The starting design was a nanobody set against a bacterial 4Fe-4S binding protein. Every structure and binding outcome described here was computed, and none was measured.

Target sequence: MTYLFGGDQPVTTTKPLDFGITEVLAYRCTGCAICVQSCPNDVIRMKGGKASIRYPEDCAACFLCVEDCPREAISIGLRPV

Starting nanobody: QVQLQESGGGLVQPGGSLRLSCAASGSISSALYAGWYRQPPGKQREWVATIRSSGKLYYADSVKGRFAISRDNAKNTVYLQMNDLKPEDTAVYYCNAGWYYYVSWGQGTQVTVSS

In silico complex, binder last:
Amino acid sequence: MTYLFGGDQPVTTTKPLDFGITEVLAYRCTGCAICVQSCPNDVIRMKGGKASIRYPEDCAACFLCVEDCPREAISIGLRPV
Amino acid sequence: QVQLQESGGGLVQPGGSLRLSCAASGSISSALYAGWYRQPPGKQREWVATIRSSGKLYYADSVKGRFAISRDNAKNTVYLQMNDLKPEDTAVYYCNAGWYYYVSWGQGTQVTVSS
């Protein structure tokens, strides 16, 4: 489901970018949920007390989660094919 | 909601330069990030560059040293300066910006690098 505020279907949701979030390192993650709450594209959810990549196709490579994680638990990189 | 519209695309020779603009219908200074993306013919959409609200800049390896993203908050516009253009830079270029509760995408502008 890809509707945004204001009604029209988004142009960009059918294929992921070649670059974006790749991994949450569970051993570093404390479950603070900062990344979940702040992601503008709603990519990350909590699962089992830790951040989990749920909608990687929506990542826009904004670097917010990488910069804001206090434990440096989030990796970003190439996502070919 | 803020709407984005790209402009400045066109046909350019290899080695040439072009500046793309992404005009916002409202305040771009409140955005958490703005970015440029491109879709070459028949290929996956590629991330090109990101500017964070802090002013921090990120670039794809394929464009580092050739492209520069910038923002003019007074004009509500994000720019992509493209120098030393190559045929592989041919694509439709899109801008995007994100706020706490939504994102907005432009409709795209064609850049063609060809003799």

Residues are numbered sequentially along each chain, without an antibody numbering scheme. The nanobody sat side-on, with framework residues 37 and 44–47 against the target's Pro16–Phe19 stretch and Ala60–Phe63 loop. Its CDR1 reached the target's Pro40, Asn41 and Leu64, CDR2 extended to the helical Glu67, and CDR3 rested on Phe5 and Pro40. Each mutant carried swaps in the nanobody and was compared with the baseline, the best design up to that point.

## Mutant 1: positions 32, 58 and 98

Leu32→Asn, Tyr58→Trp and Gly98→Asp made predicted affinity much lower. Leu32 had packed against the target's Leu64, Tyr58 had lain on Phe63 and hydrogen-bonded to Glu67, and Gly98 had grazed Pro40. The mutant could not be placed reliably, so its contacts were unknown. Polar groups beside nonpolar Leu64 and Pro40 may have been costly.

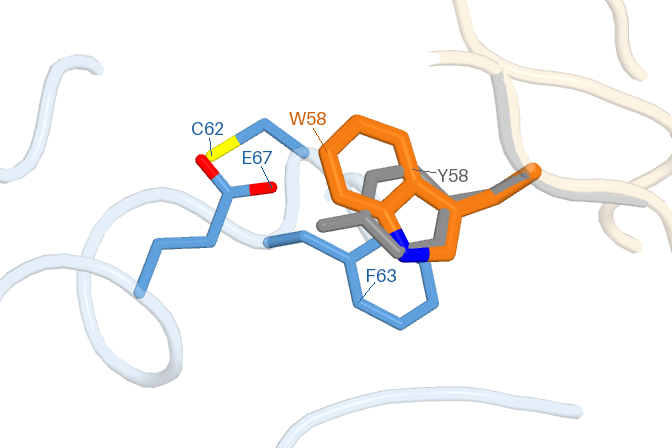
Tyr58→Trp overlaid on the baseline pose near target Cys62, Phe63 and Glu67, with the old side chain gray, the new one orange and target residues blue. In every panel, a dashed line is a polar contact in that particular model; a bond that most other predictions lack is treated as absent in the text.

## Mutant 2: positions 98 and 101

Gly98→Leu with Tyr101→Val was predicted to be very damaging, and no dependable pose emerged. Both CDR3 residues had only brushed the target, at Pro40 and Phe5 respectively. Such light contacts explain little, although replacing a flexible glycine could have reshaped the loop.

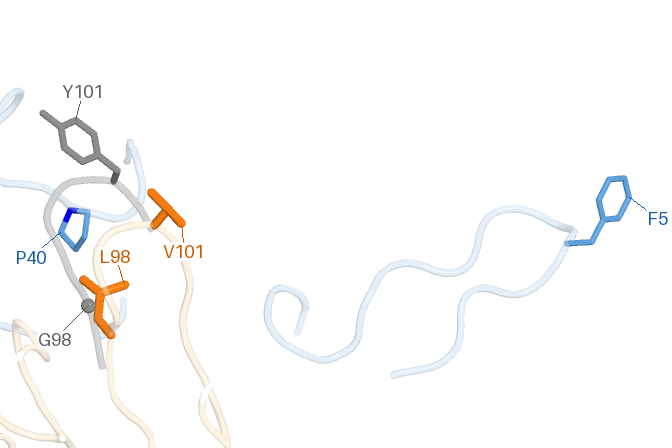
Gly98→Leu and Tyr101→Val, with target Phe5 and Pro40.

## Mutant 3: positions 52 and 102

With Arg52→Glu and Tyr102→Asp, the nanobody was far less likely to bind, by the model. Arg52 had lain against the target's Leu64 and formed a salt bridge with Glu67, while Tyr102 had covered Phe5. The new pose was uncertain, but charge reversal beside Glu67 probably brought repulsion, and aspartate is a poor partner for a phenyl ring.

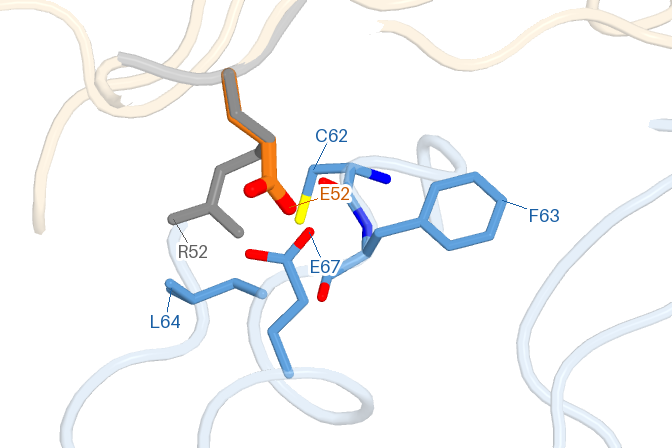
Arg52→Glu overlaid on the baseline pose, with target Cys62, Phe63, Leu64 and Glu67.

## Mutant 4: positions 33 and 101

Tyr33→Phe and Tyr101→Val gave what was expected to be a much weaker binder, with no settled placement. Tyr33 had nestled among the target's Pro40, Ala60 and Cys62 and hydrogen-bonded to Asn41. Phenylalanine keeps the ring but lacks the hydroxyl, which may have mattered, though the accompanying valine could also have been responsible.

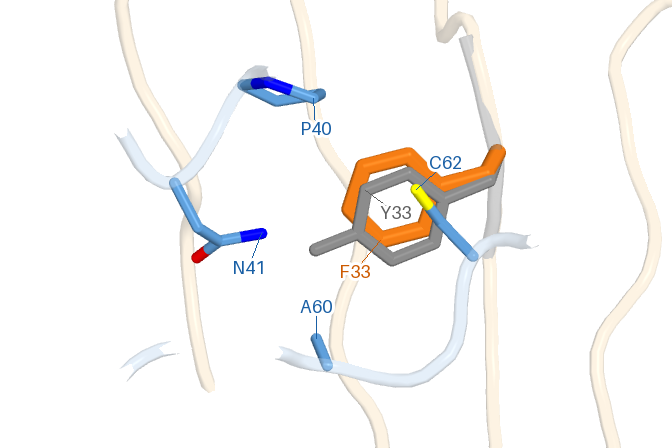
Tyr33→Phe overlaid on the baseline pose, with target Pro40, Asn41, Ala60 and Cys62.

## Mutant 5: positions 50, 58 and 101

Together, Thr50→Tyr, Tyr58→Ile and Tyr101→His were predicted to be severely harmful. Thr50 had hydrogen-bonded to the backbone of the target's Ala61 and touched Cys62, a spot where tyrosine may be too bulky. Isoleucine at 58 also removed the ring that had met the target's Phe63. No reliable complex was available to test either explanation.

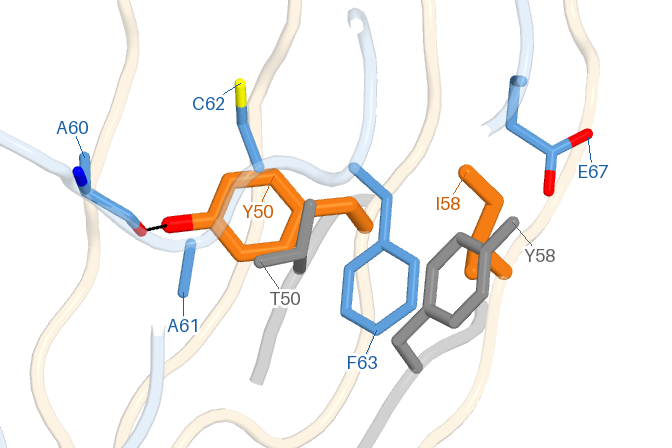
Thr50→Tyr and Tyr58→Ile, with target Ala60 through Phe63 and Glu67.

## Mutant 6: positions 98 and 103

Predicted affinity fell sharply with Gly98→Val and Val103→His, and the binding mode became unclear. Val103 had made a nonpolar contact with the target's Pro40, which Gly98 had just reached. Larger side chains at both positions may have crowded that proline.

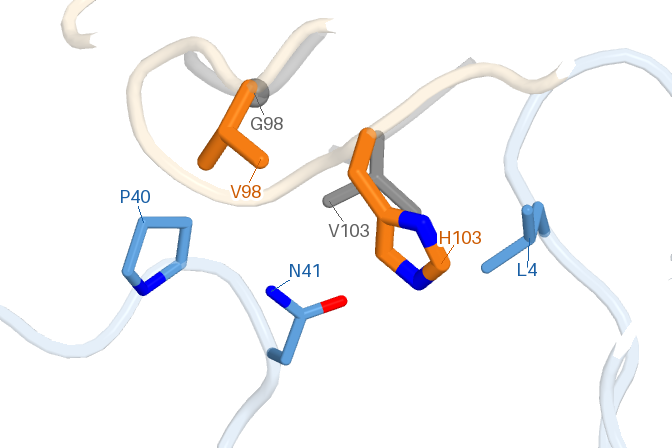
Val103→His and Gly98→Val overlaid on the baseline pose, with target Leu4, Pro40 and Asn41.

## Mutant 7: positions 58 and 101

Tyr58→His and Tyr101→Phe left the design much less likely to bind, by the model, and without a convincing pose. Histidine is smaller and more polar than tyrosine, so it may have covered the target's Phe63 and Glu67 less well. Tyr101 had scarcely met the target's Phe5, and its share of the loss was unclear.

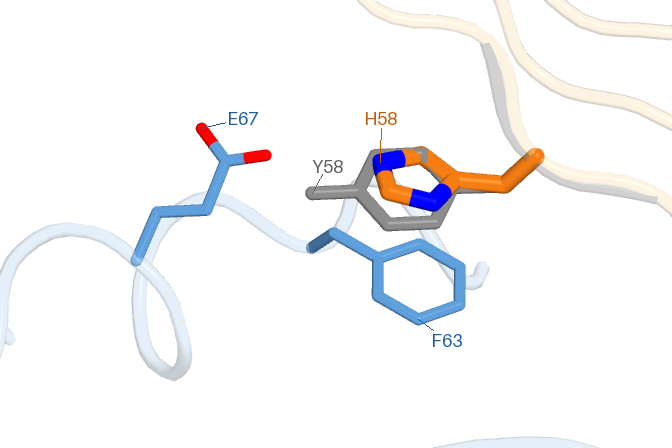
Tyr58→His overlaid on the baseline pose, with target Phe63 and Glu67.

## Mutant 8: positions 50 and 102

Thr50→Met plus Tyr102→Phe was predicted to be highly damaging. Phenylalanine could in principle still pack on the target's Phe5, whereas methionine has no hydroxyl to offer the Ala61 backbone. This again suggested that position 50 needed a small polar side chain, although the paired swaps and unresolved pose prevented a firm conclusion.

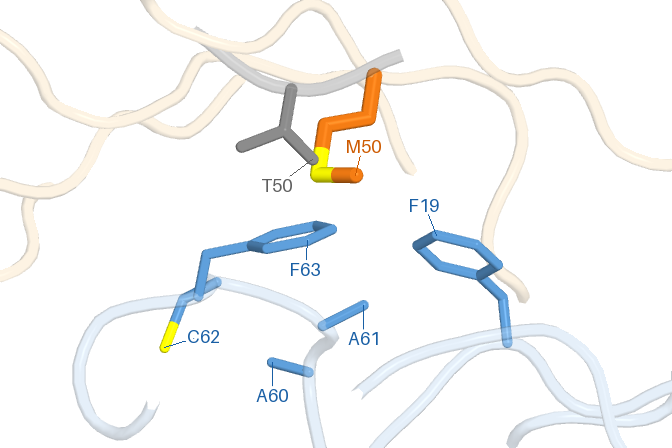
Thr50→Met, with target Phe19 and Ala60 through Phe63.

## Mutant 9: positions 33 and 52

A far weaker binder was expected after Tyr33→Asn and Arg52→Asn, and the complex was poorly defined. Asparagine can hydrogen-bond, but it probably replaced neither the tyrosine ring against the target's Pro40, Ala60 and Cys62 nor the arginine's reach and charge toward Glu67.

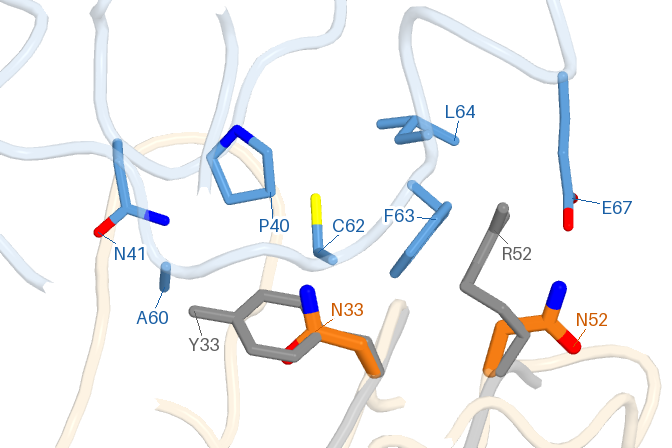
Tyr33→Asn and Arg52→Asn overlaid on the baseline pose, with target Pro40, Asn41, Ala60, Cys62 through Leu64, and Glu67.

## Mutant 10: positions 57, 58 and 100

Leu57→Ile, Tyr58→Trp and Tyr100→Pro raised predicted affinity, and all three entered the baseline. Trp58 still packed on the target's Phe63 and Glu67, but without tyrosine's hydrogen bond. The nanobody's Tyr33 gained contact with the target's Leu64, and Thr50 with Phe63, while Arg52 lost its salt bridge to Glu67.

Positions 57 and 100 had no lasting target contact before or after, though proline may have stiffened CDR3. No single swap could be credited, but tryptophan at 58, also present in mutant 1, was evidently acceptable in this setting.

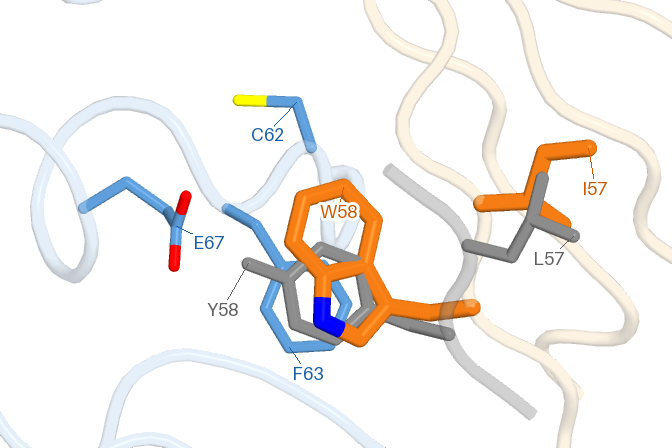
Tyr58→Trp and Leu57→Ile, with target Cys62, Phe63 and Glu67.

## Mutant 11: positions 98 and 103

Against the new baseline, Gly98→Glu and Val103→Tyr were predicted to be very harmful. They introduced a charge and a large ring where small residues had faced the target's Pro40. No trustworthy pose resulted, and as in mutant 6, limited room was a plausible cause.

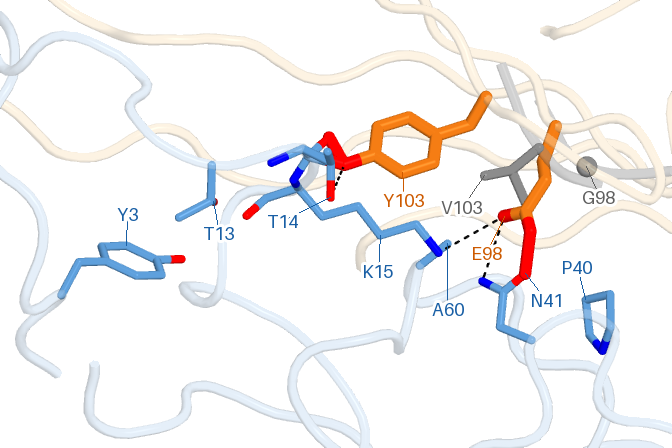
Val103→Tyr and Gly98→Glu, with target Tyr3, Thr13 through Lys15, Pro40, Asn41 and Ala60.

## Mutant 12: positions 33 and 103

Tyr33→Ser and Val103→Pro made binding far less likely, by the model, and left the placement in doubt. Serine is probably too short to fill the space Tyr33 had occupied among the target's Pro40, Ala60, Cys62 and Leu64. Proline may also have distorted the CDR3 backbone where Val103 had met the target's Pro40.

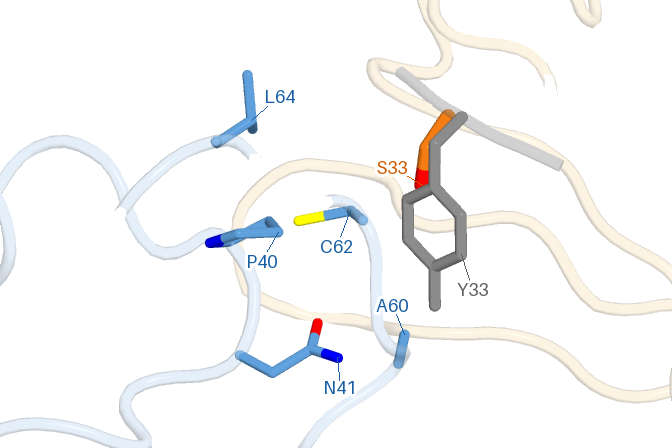
Tyr33→Ser, with target Pro40, Asn41, Ala60, Cys62 and Leu64.

## Mutant 13: positions 33 and 52

Tyr33→Asn and Arg52→Asn, repeated on this baseline, again gave much lower predicted affinity and no secure pose. Here Arg52 had paired with the target's Asp68 while still packing on Leu64. The swaps in mutant 10 apparently could not make up for losing both the ring and the positive charge.

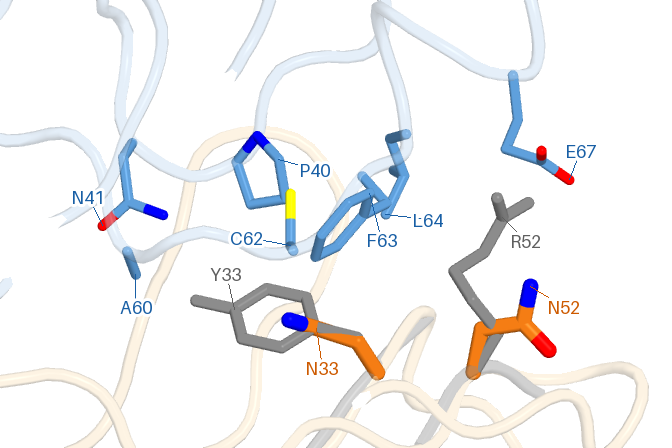
Tyr33→Asn and Arg52→Asn overlaid on the baseline pose, with target Pro40, Asn41, Ala60, Cys62 through Leu64, and Glu67.

## Mutant 14: positions 32 and 101

Leu32→Val with Tyr101→Val was predicted to do serious damage, and the mutant found no clear docking position. The shorter valine at 32 may have fallen short of the target's Leu64. Tyr101 had no persistent target contact in this baseline, so any cost of replacing it was more likely indirect.

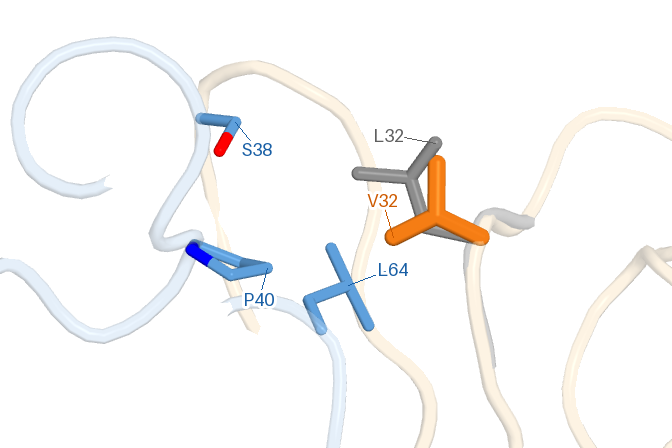
Leu32→Val overlaid on the baseline pose, with target Ser38, Pro40 and Leu64.

## Mutant 15: positions 32 and 96

Leu32→Ile and Asn96→Gly were predicted to be advantageous, and both were carried forward. Ile32 kept the contact with the target's Leu64 and added Pro40, suggesting that its branching suited this nonpolar patch. Gly96 gave up asparagine's faint contact with the target's Ala60, and the nanobody's Trp105 now packed there, perhaps using the freed space. Tyr33 and Thr50 lost their added contacts with the target's Leu64 and Phe63. The two swaps' contributions could not be separated.

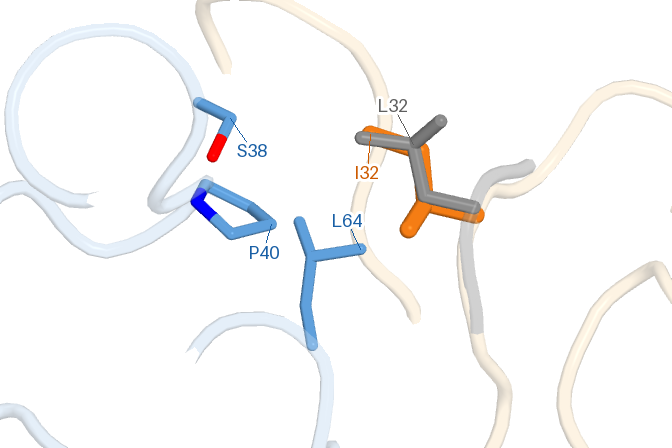
Leu32→Ile, with target Ser38, Pro40 and Leu64.

## Mutant 16: positions 54 and 58

Ser54→His and the reversion Trp58→Tyr produced an expected stronger binder, which became the baseline. Ser54 had made no regular target contact, whereas His54 hydrogen-bonded to the target's Glu67. Tyr58 stayed on Phe63 and traded tryptophan's packing against Glu67 for a hydrogen bond. The nanobody's Arg52 also gained packing on that glutamate, while its Lys56 lost a salt bridge to it. Surrounding the carboxylate with hydrogen-bond donors probably helped, though neither swap was tested alone.

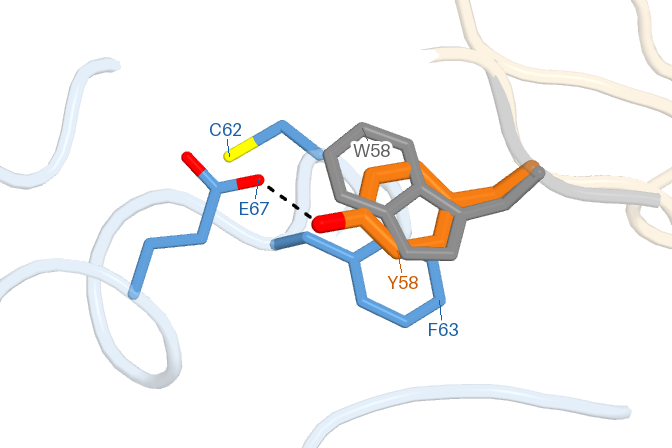
Trp58→Tyr, with target Cys62, Phe63 and Glu67.

## Mutant 17: positions 33, 52 and 56

Predicted affinity was far lower with Tyr33→Phe, Arg52→Lys and Lys56→Arg, and no credible pose remained. Phenylalanine could not keep the hydrogen bond to the target's Asn41. Lysine at 52 retained the charge but lacked arginine's broad guanidinium group for engaging Glu67, a residue Lys56 had only skimmed. Chemically conservative swaps could thus be costly in combination.

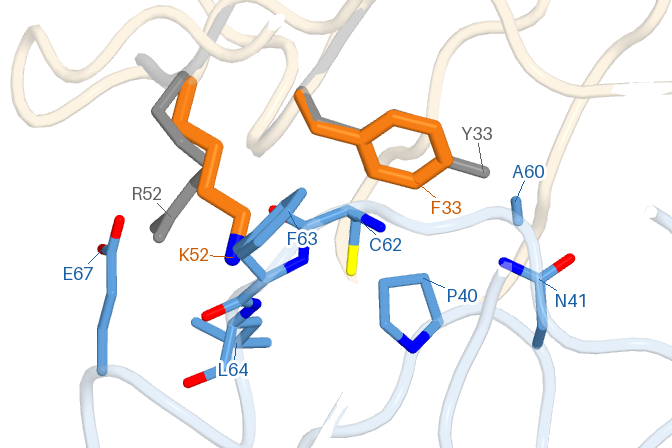
Arg52→Lys and Tyr33→Phe overlaid on the baseline pose, with target Pro40, Asn41, Ala60, Cys62 through Leu64, and Glu67.

## The best design and the target's preferences

Mutant 16 was the best overall, with a confidently modelled interface and much higher predicted affinity than the start. It carried Leu32→Ile, Ser54→His, Leu57→Ile, Asn96→Gly and Tyr100→Pro, with tyrosine restored at 58.

Best sequence: QVQLQESGGGLVQPGGSLRLSCAASGSISSAIYAGWYRQPPGKQREWVATIRSHGKIYYADSVKGRFAISRDNAKNTVYLQMNDLKPEDTAVYYCGAGWPYYVSWGQGTQVTVSS

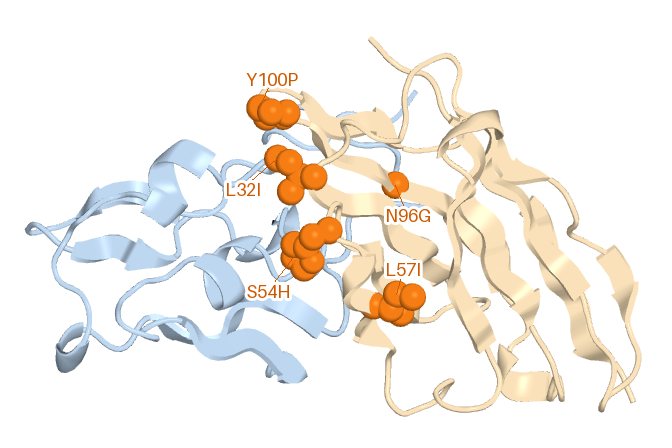
The whole final complex, with the target pale blue, the nanobody pale orange and side chains that differ from the start as orange spheres.

The predictions favored a nonpolar center with well-placed hydrogen bonds, although every mutant combined swaps and individual preferences remain inferences. Around the target's Pro40, Asn41, Ala60 and Leu64, they favored isoleucine at nanobody position 32, tyrosine with its hydroxyl at 33, and compact valine at 103. Small, polar Thr50 suited the target's Ala61 backbone. The target's Phe63 called for a large aromatic at 58, and Glu67 was best served by Arg52, His54 and Tyr58 together. Framework Tyr37 and Gln44 through Trp47, never varied, held the target's Lys15–Phe19 stretch and Ala60 loop, with Trp105 joining at Ala60 once glycine occupied 96.

The predictions argued against adding bulk at nanobody position 50 or 103, putting a short or polar residue at 32, and replacing Tyr33 or Arg52, even conservatively. They also favored keeping Gly98, Tyr101 and Tyr102, since every mutant that altered one fared much worse despite their limited contact with the target.